The target is the cell division protein FtsQ/DivIB from an unclassified Roseburia, or possibly one domain of it. The site is a long strand near the start of the chain, together with the loop that follows it and a few neighboring residues. Every structure and every effect on binding described here comes from a computational prediction, not an experiment.

Target sequence: MSVKSPHTLHVEVYEKGLLGYLYMDSLGQNVYFDKDGFVVEMSTDVIEGVPQITGLTCGEAVLYEKLDVSGKDTLKDLLAVTQTLKKYNLVPDTINYDDQGNVTLQYGTITVNLGQATSLTEKVVRMEKIMPNLEGLTGILHLEDWTEDTTDITFEKTA

Starting design, a 71-residue minibinder: PIRRIDPDPEFGIELVYTDEVNEDGDSVYHAFVDLRPGETAEEIAERLFRFLERRGFRRSRTRLKVVEVIN

Backbone model:
């Protein structure tokens, strides 16, 4: 008489990465999106390490569909900003867009004004060098006027 | 490399956490699921999803791929 060994199924489990979320008042929920802008979770949970996007208008959110963000190329720009910040390990608490498309980042007590989403890599590289020196401070890091020709960077203490 | 092993005799499942990330940026983990007589593919998937949900996984963000049967 022979006894067969138990069978075990090997399953790979993939967990999609989250790039950011928006709170949608109409749903009472956080709408999480992936690197391609597709909705992958809608819940009341606040997931650590995922930035909140504020100041944008979004149409109806549908699970597994692309976010319907108002404005030409606005979703594309959001994905670029958020992915660049993640690449440099500079994920903020929030990413805010004003009505002119100016981007503001919040890192605890430090606010970073990026201005328009231009020269992102250059601005983020400067942030990476500067941010360690700002630990424990409260204020605004101004990058909105940075260009290759005008490299002035100022930190405005506010407390 | 970091590996954390999470066995659950009640579910008959062992989950192995790794730091592996695929080309799409997804985290990749490995589940070893004891097969039960008469259980269909749908029932196995449901048992695995219930196990994963207890560990904080969301069905909306979780995909499963069968690799092989191990004796």
């Amino acid at each position: 008489m022979s006894v067969k060994s138990p069978h075990t199924l090997h399953v790979e489990v993939y967990e999609k990465g989250l790039l950011g979320y928006l709170y949608m008042d109409s749903l009472g929920q956080n709408v999480y999106f992936d690197k391609d802008g597709f909705v992958v979770e809608m819940s009341t949970d606040v997931i650590e390490g995922v930035p909140q996007i504020t100041g944008l208008t979004c149409g109806e959110a549908v699970l597994y569909e692309k976010l319907d963000v108002s404005g030409k190329d606005t979703l594309k720009d959001l994905l670029a900003v958020t992915q660049t910040l993640k690449k440099y390990n500079l994920v903020p608490d929030t990413i805010n867009y004003d009505d002119q498309g100016n981007v503001t980042l919040q890192y605890g007590t430090i606010t970073v004004n990026l201005g328009q989403a231009t020269s992102l890599t250059e601005k983020v590289v400067r942030m990476e060098k500067i941010m360690p020196n700002l630990e424990g401070l409260t204020g605004i890091l101004h990058l909105e006027d940075w260009t290759e020709d005008t490299t002035d960077i100022t930190f405005e203490k506010t407390a | 490399p970091i590996r954390r092993i999470d066995p659950d005799p009640e579910f008959g499942i062992e989950l192995v956490y790794t730091d592996e990330v695929n080309e799409d940026g997804d985290s990749v983990y490995h589940a070893f699921v004891d097969l039960r007589p008469g259980e269909t593919a749908e029932e196995i998937a449901e048992r695995l999803f219930r196990f994963l949900e207890r560990r904080g996984f969301r069905r909306s963000r979780t995909r499963l791929k069968v690799v092989e049967v191990i004796n």

The binder's strands 3 and 4 run along either side of the target strand, making backbone hydrogen bonds across target residues H7 to E15. Binder L48 and L52, from helix 1, rest on target V11 and V13, and the binder loop from F57 to R61 reaches the area around target E15, V40 and E41. Each trial applies one or more swaps to the current lead, which at first is this starting design.

The first trial is S27->H. The serine sits in binder strand 3 and makes a backbone hydrogen bond with target E15. The takeaway is that predicted binding holds steady, so the lead is unchanged. Histidine keeps that bond and adds no contact of its own. A main-chain interaction can be supplied by many residue types, which probably explains the tolerance.

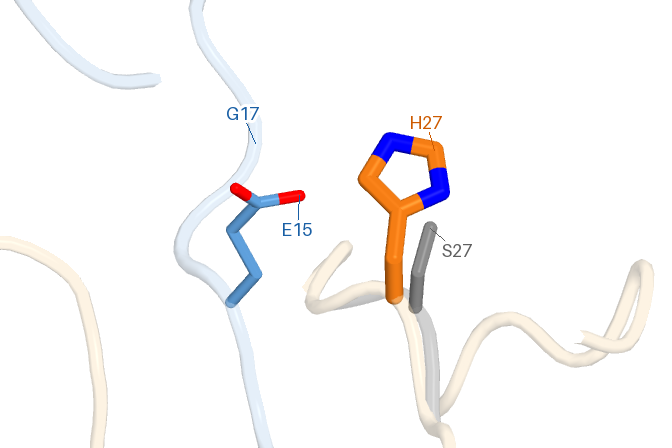
S27->H near target E15 and G17, with the old side chain in gray, the new one in orange and target residues in blue. Each close-up shows one of several predicted models, with close polar atoms joined by dashes; some don't hold up in repeat predictions, and the text doesn't count them.

A31->R is further along strand 3, where the alanine pairs through its backbone with target V11. Versus the current lead, this design is predicted to bind worse, and it is dropped. Arginine keeps the pairing and reaches target V13, while binder N71 loses its hydrogen bond to target H7. The two valines form a nonpolar patch already covered by binder leucines, so a long, charged side chain is likely an awkward fit.

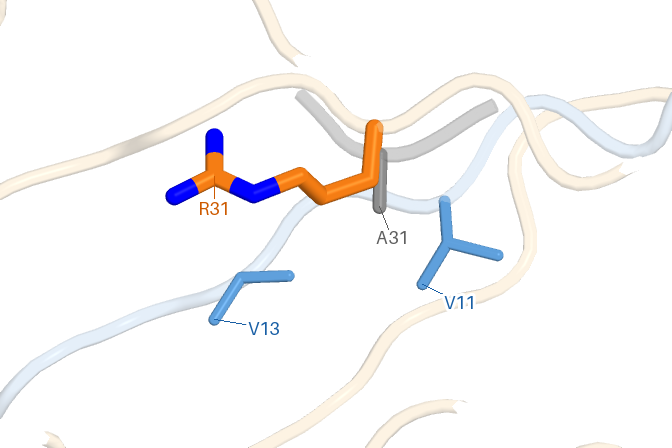
A31->R with target V11 and V13.

Next is D26->K/Y29->L. Binder D26, in the loop before strand 3, lies against target Y14 and K16, and binder Y29 makes a backbone bond with target V13. Predicted affinity is compromised, and neither swap is kept. The leucine preserves the backbone bond, but the lysine touches target E15 and G17 instead of the old partners. Binder E23 gains a salt bridge to target K35, while binder S27 loses its pairing with target E15. Putting a positive charge near target K16 may unsettle this end of the sheet, though the two swaps can't be separated.

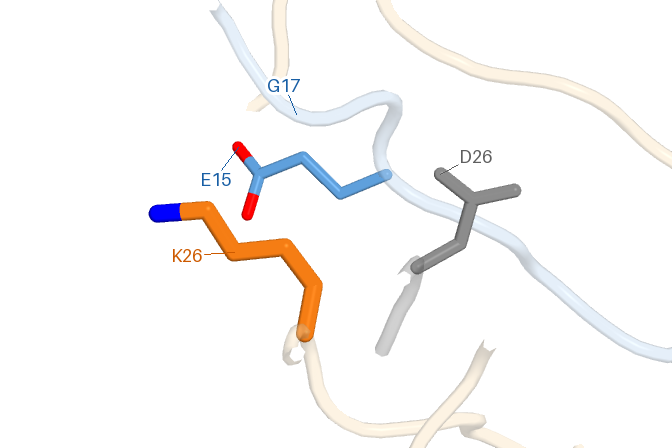
D26->K with target E15 and G17, the old binder overlaid on the new pose.

S60->F changes a binder loop serine that hydrogen bonds to the backbone of target V40 and touches target L63. The predicted effect on binding is negative, so the serine stays. The pose shifts, and the phenylalanine only grazes target V13, Y14 and E15. Binder R58 loses its salt bridge to target E41, and binder D34 its hydrogen bond to target T8. The small hydroxyl side chain probably helps seat this loop in a way that a ring cannot.

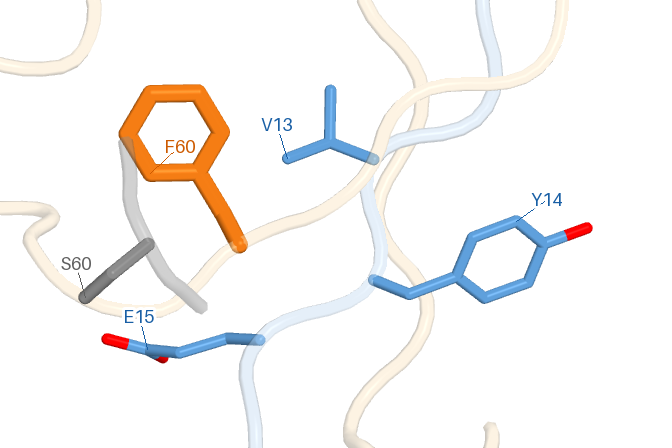
S60->F with target V13, Y14 and E15, the old binder overlaid on the new pose.

V67->N is in binder strand 4, where the valine pairs with the backbone of target H10 and rests against H10 and E12. Here, modelled binding holds steady, and the swap isn't adopted. Asparagine keeps the pairing and adds a hydrogen bond to target H10, but no longer touches E12. This face of the target strand is polar, so it may be about an even trade.

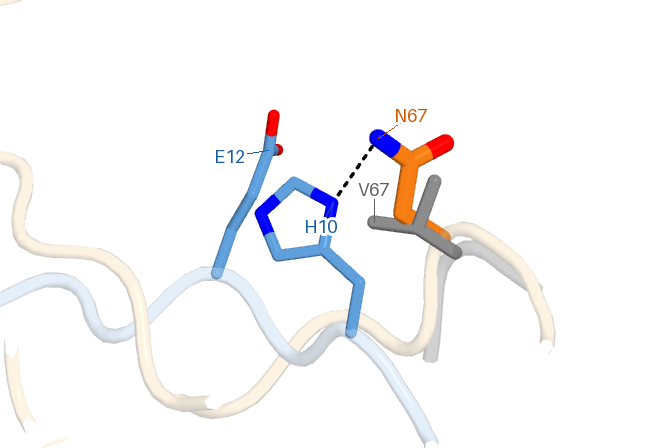
V67->N with target H10 and E12.

S60->V returns to the serine that contacts target V40 and L63. Compared with the current lead, it is predicted to bind worse and is discarded. The pose moves again, leaving the valine against target V13 and E15. Binder R61 loses its salt bridge to target E15 and its backbone bond to target K16, although binder R59 picks up bonds to target K16 and E41. Valine is much smaller than phenylalanine, so the missing hydroxyl looks a likelier common cause than bulk alone.

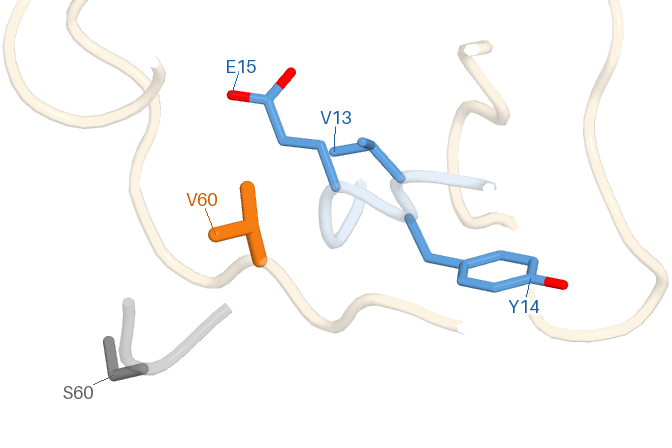
S60->V with target V13, Y14 and E15, the old binder overlaid on the new pose.

R63->Y sits near the start of binder strand 4, where the arginine's only contact is a backbone bond with target Y14. Expected affinity is improved, and this becomes the current lead. The tyrosine keeps that bond and lies against target Y14 and K16. Nearby, binder N22 now touches target Y14, and binder D26 and R61 gain hydrogen bonds to the backbone of target G17 and K16, respectively. An aromatic ring suits both a neighboring tyrosine and the hydrocarbon stem of a lysine, and removing a positive charge near that lysine may help too.

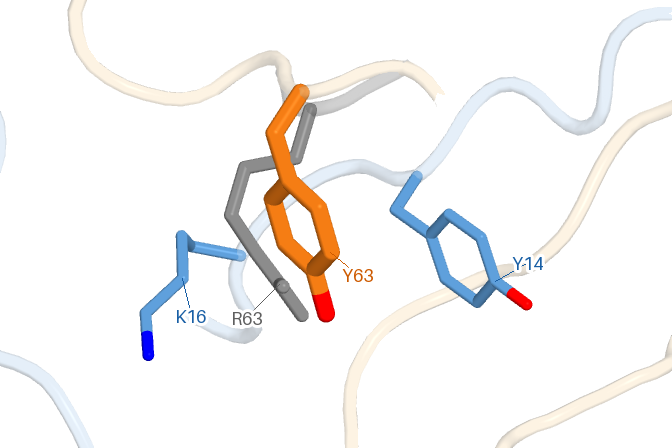
R63->Y with target Y14 and K16.

N71->M changes the binder's C-terminal residue, which in the current lead only brushes target P6 and H7. The computed effect on binding is neutral, so the asparagine remains. Methionine makes contact with target K4 and H7. Both chains are near their ends here and likely flexible, so extra contact may be worth little.

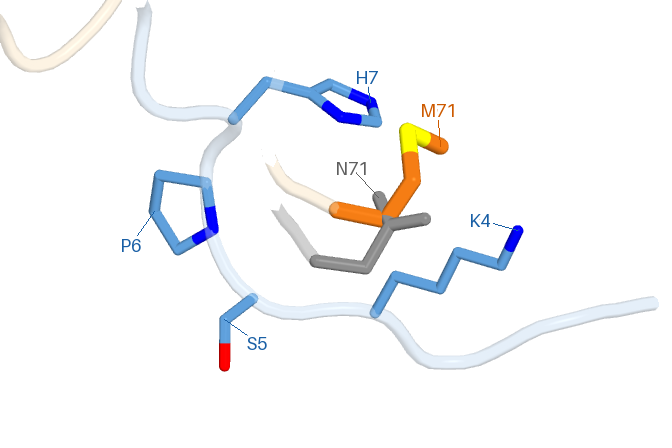
N71->M with target K4, S5, P6 and H7.

T62->Y replaces a threonine at the start of binder strand 4 that makes only marginal contact with target V13 and Y14. The upshot is no real change in predicted binding, and the lead stands. The tyrosine settles on target V13, but binder F57 loses its own contact with that valine. Binder Y29 and S60 gain hydrogen bonds to target E15 and K16, with no evident benefit. One ring may simply be standing in for another.

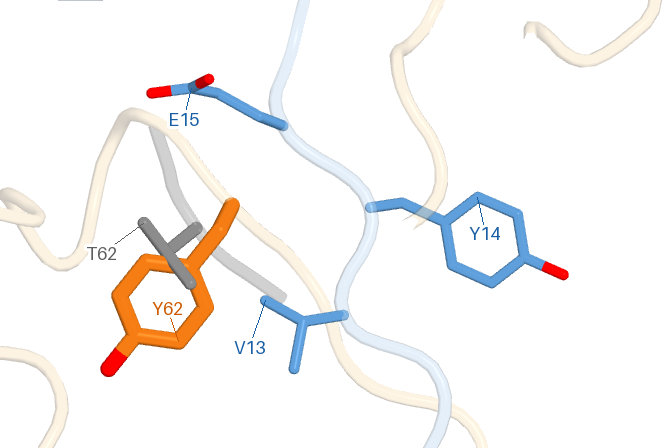
T62->Y with target V13, Y14 and E15.

S60->K/I70->K pairs a loop swap with one in strand 4. In the current lead, binder S60 bonds to the backbone of target V40 and touches target L63 and Y64, while binder I70 pairs with target T8. This design is predicted to bind far worse than the lead, and both swaps are dropped. Binder K70 keeps the pairing, but K60 gives up all the serine's contacts and only rests against target E41. Binder R58 no longer lies against that glutamate, and binder R61 loses a hydrogen bond to target K16. This fits the other replacements of S60, although I70->K may share the blame.

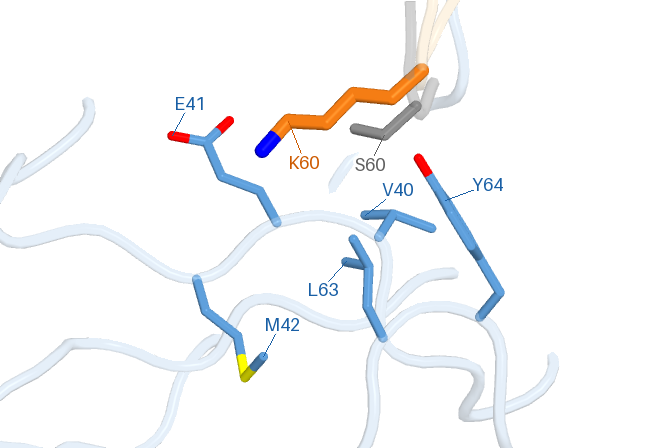
S60->K with target V40, E41, M42, L63 and Y64.

In F32->Y/R61->Q, the strand 3 phenylalanine starts out against target T8 and H10. The loop arginine forms salt bridges with target E15 and E41, touches target L18 and V40, and bonds to the backbone of target K16. Predicted affinity is severely compromised, so neither swap carries forward. Tyrosine keeps the phenylalanine's contacts. Glutamine still touches target L18 and hydrogen bonds to target K16 and E41, but both salt bridges are gone. Losing a positive charge between two glutamates is the likeliest cause, though neither swap is tested alone.

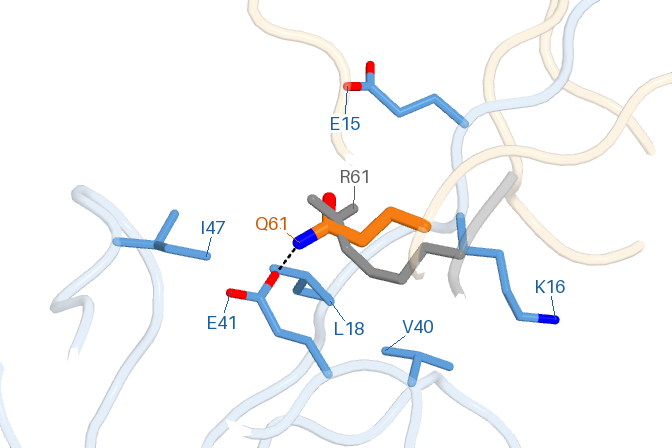
R61->Q with target E15, K16, L18, V40, E41 and I47.

T62->I revisits the threonine that just skims target V13 and Y14. The predicted effect is positive, and the design becomes the current lead, keeping R63->Y as well. Isoleucine rests on target V13 and E15, and binder F57 again loses contact with V13. Tyrosine reached V13 too without a gain, so shape probably matters. Isoleucine keeps threonine's strand-friendly branching while offering more nonpolar surface, and it also reaches E15.

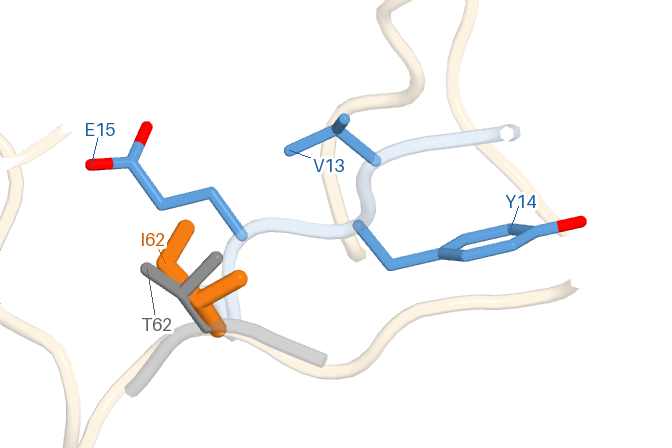
T62->I with target V13, Y14 and E15.

V67->K goes back to the valine that pairs with target H10 and lies against H10 and E12. The takeaway is that computed binding stays level, and the valine is retained. Lysine makes the same contacts, with no salt bridge to target E12 despite the opposite charge. Together with the asparagine result, this suggests that the backbone matters more here than the side chain.

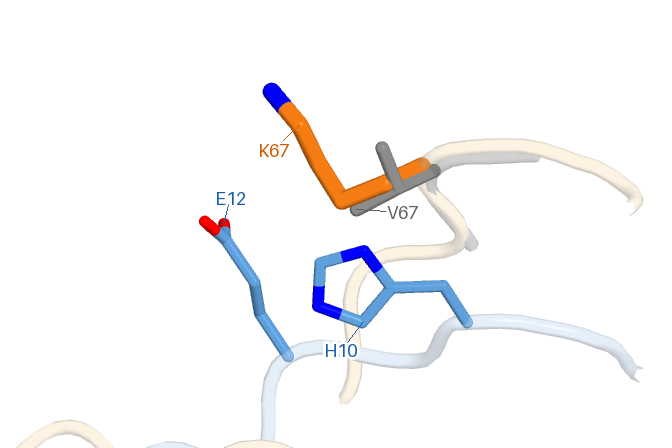
V67->K with target H10 and E12.

A31->P again changes the alanine paired with target V11. Against the current lead, predicted binding is weaker, so the swap is left out. Proline retains a backbone bond to target V11 and presses on V11 and V13. It has no amide hydrogen to donate, however, and generally sits poorly in a strand. Since arginine also adds contact here and also loses ground, the position probably has little room for more than alanine.

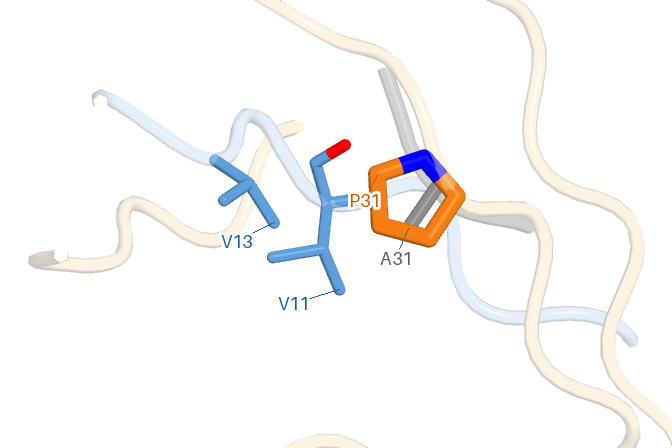
A31->P with target V11 and V13.

V33->L is in binder strand 3, where the valine's backbone pairs with target L9. Expected affinity is essentially unaltered, and the lead stays. Leucine keeps the pairing and reaches target V11, but binder V66 loses contact with target L9 and binder D34 loses its hydrogen bond to target T8. The gain and losses may roughly cancel.

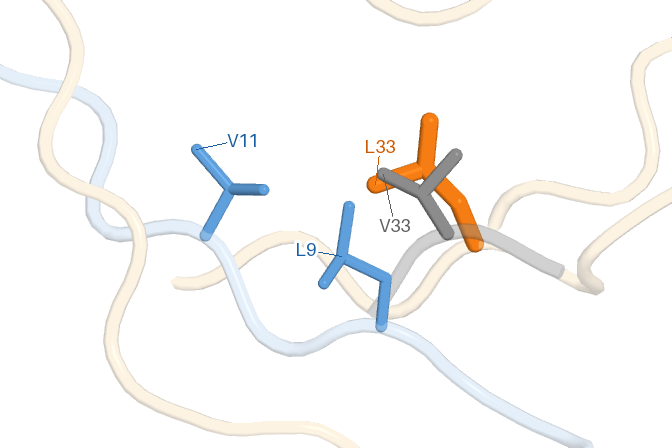
V33->L with target L9 and V11.

D34->N/R58->E changes a strand 3 aspartate that hydrogen bonds to target T8 and a loop arginine that forms salt bridges with target E41 and D45. The effect on modelled binding is positive, and both swaps join the lead. Asparagine keeps the bond to target T8. The glutamate loses both salt bridges and sits against target E41, a like charge. Elsewhere, binder D26 gains a salt bridge to target K16, and binder S60 stops packing against target Y64. These contacts don't readily explain the gain, and neither swap can be credited alone.

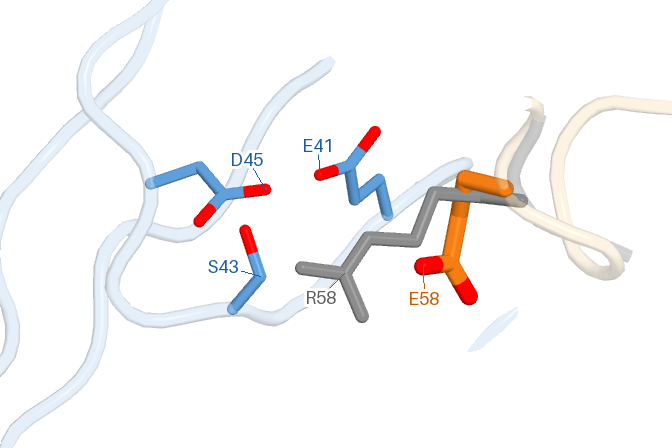
R58->E with target E41, S43 and D45.

The best design overall carries D34->N/R58->E/T62->I/R63->Y. It is predicted to bind far better than the starting design, with a confidently modelled interface.

Final sequence: PIRRIDPDPEFGIELVYTDEVNEDGDSVYHAFVNLRPGETAEEIAERLFRFLERRGFERSRIYLKVVEVIN

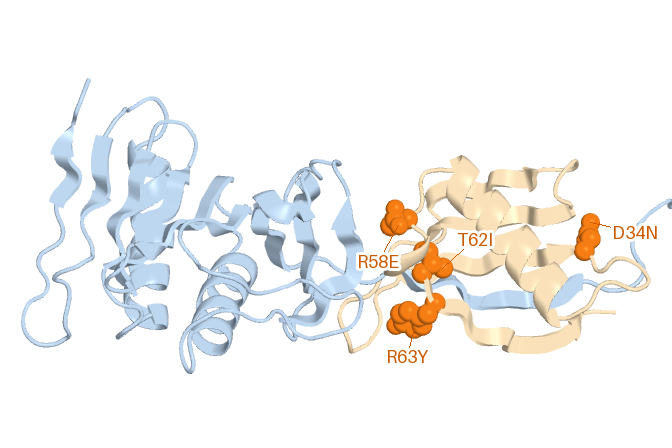
The final complex, with the target in pale blue, the binder in pale orange and the side chains that differ from the start as orange spheres.

For this target, the predictions favor a binder that pairs with both edges of the H7 to E15 strand and covers target L9, V11 and V13 with nonpolar side chains, as binder L35, L48, L52, L64 and V66 do. They favor a branched aliphatic residue at binder position 62, against target V13 and E15, and an aromatic one at 63, against target Y14 and K16. In the loop, they favor serine at 60, bonded to the backbone of target V40, and most likely arginine at 61, bridging target E15 and E41. The salt bridges from binder position 58 appear dispensable, at least alongside D34->N.

Binder positions 27, 33, 67 and 71 tolerate the swaps tried but offer no predicted gain. The changes to avoid are arginine or proline in place of binder A31 and replacements of binder S60 that lose its hydrogen bond. On the weaker evidence of paired swaps, the predictions also argue against removing the charge at binder position 61 or reversing it at 26.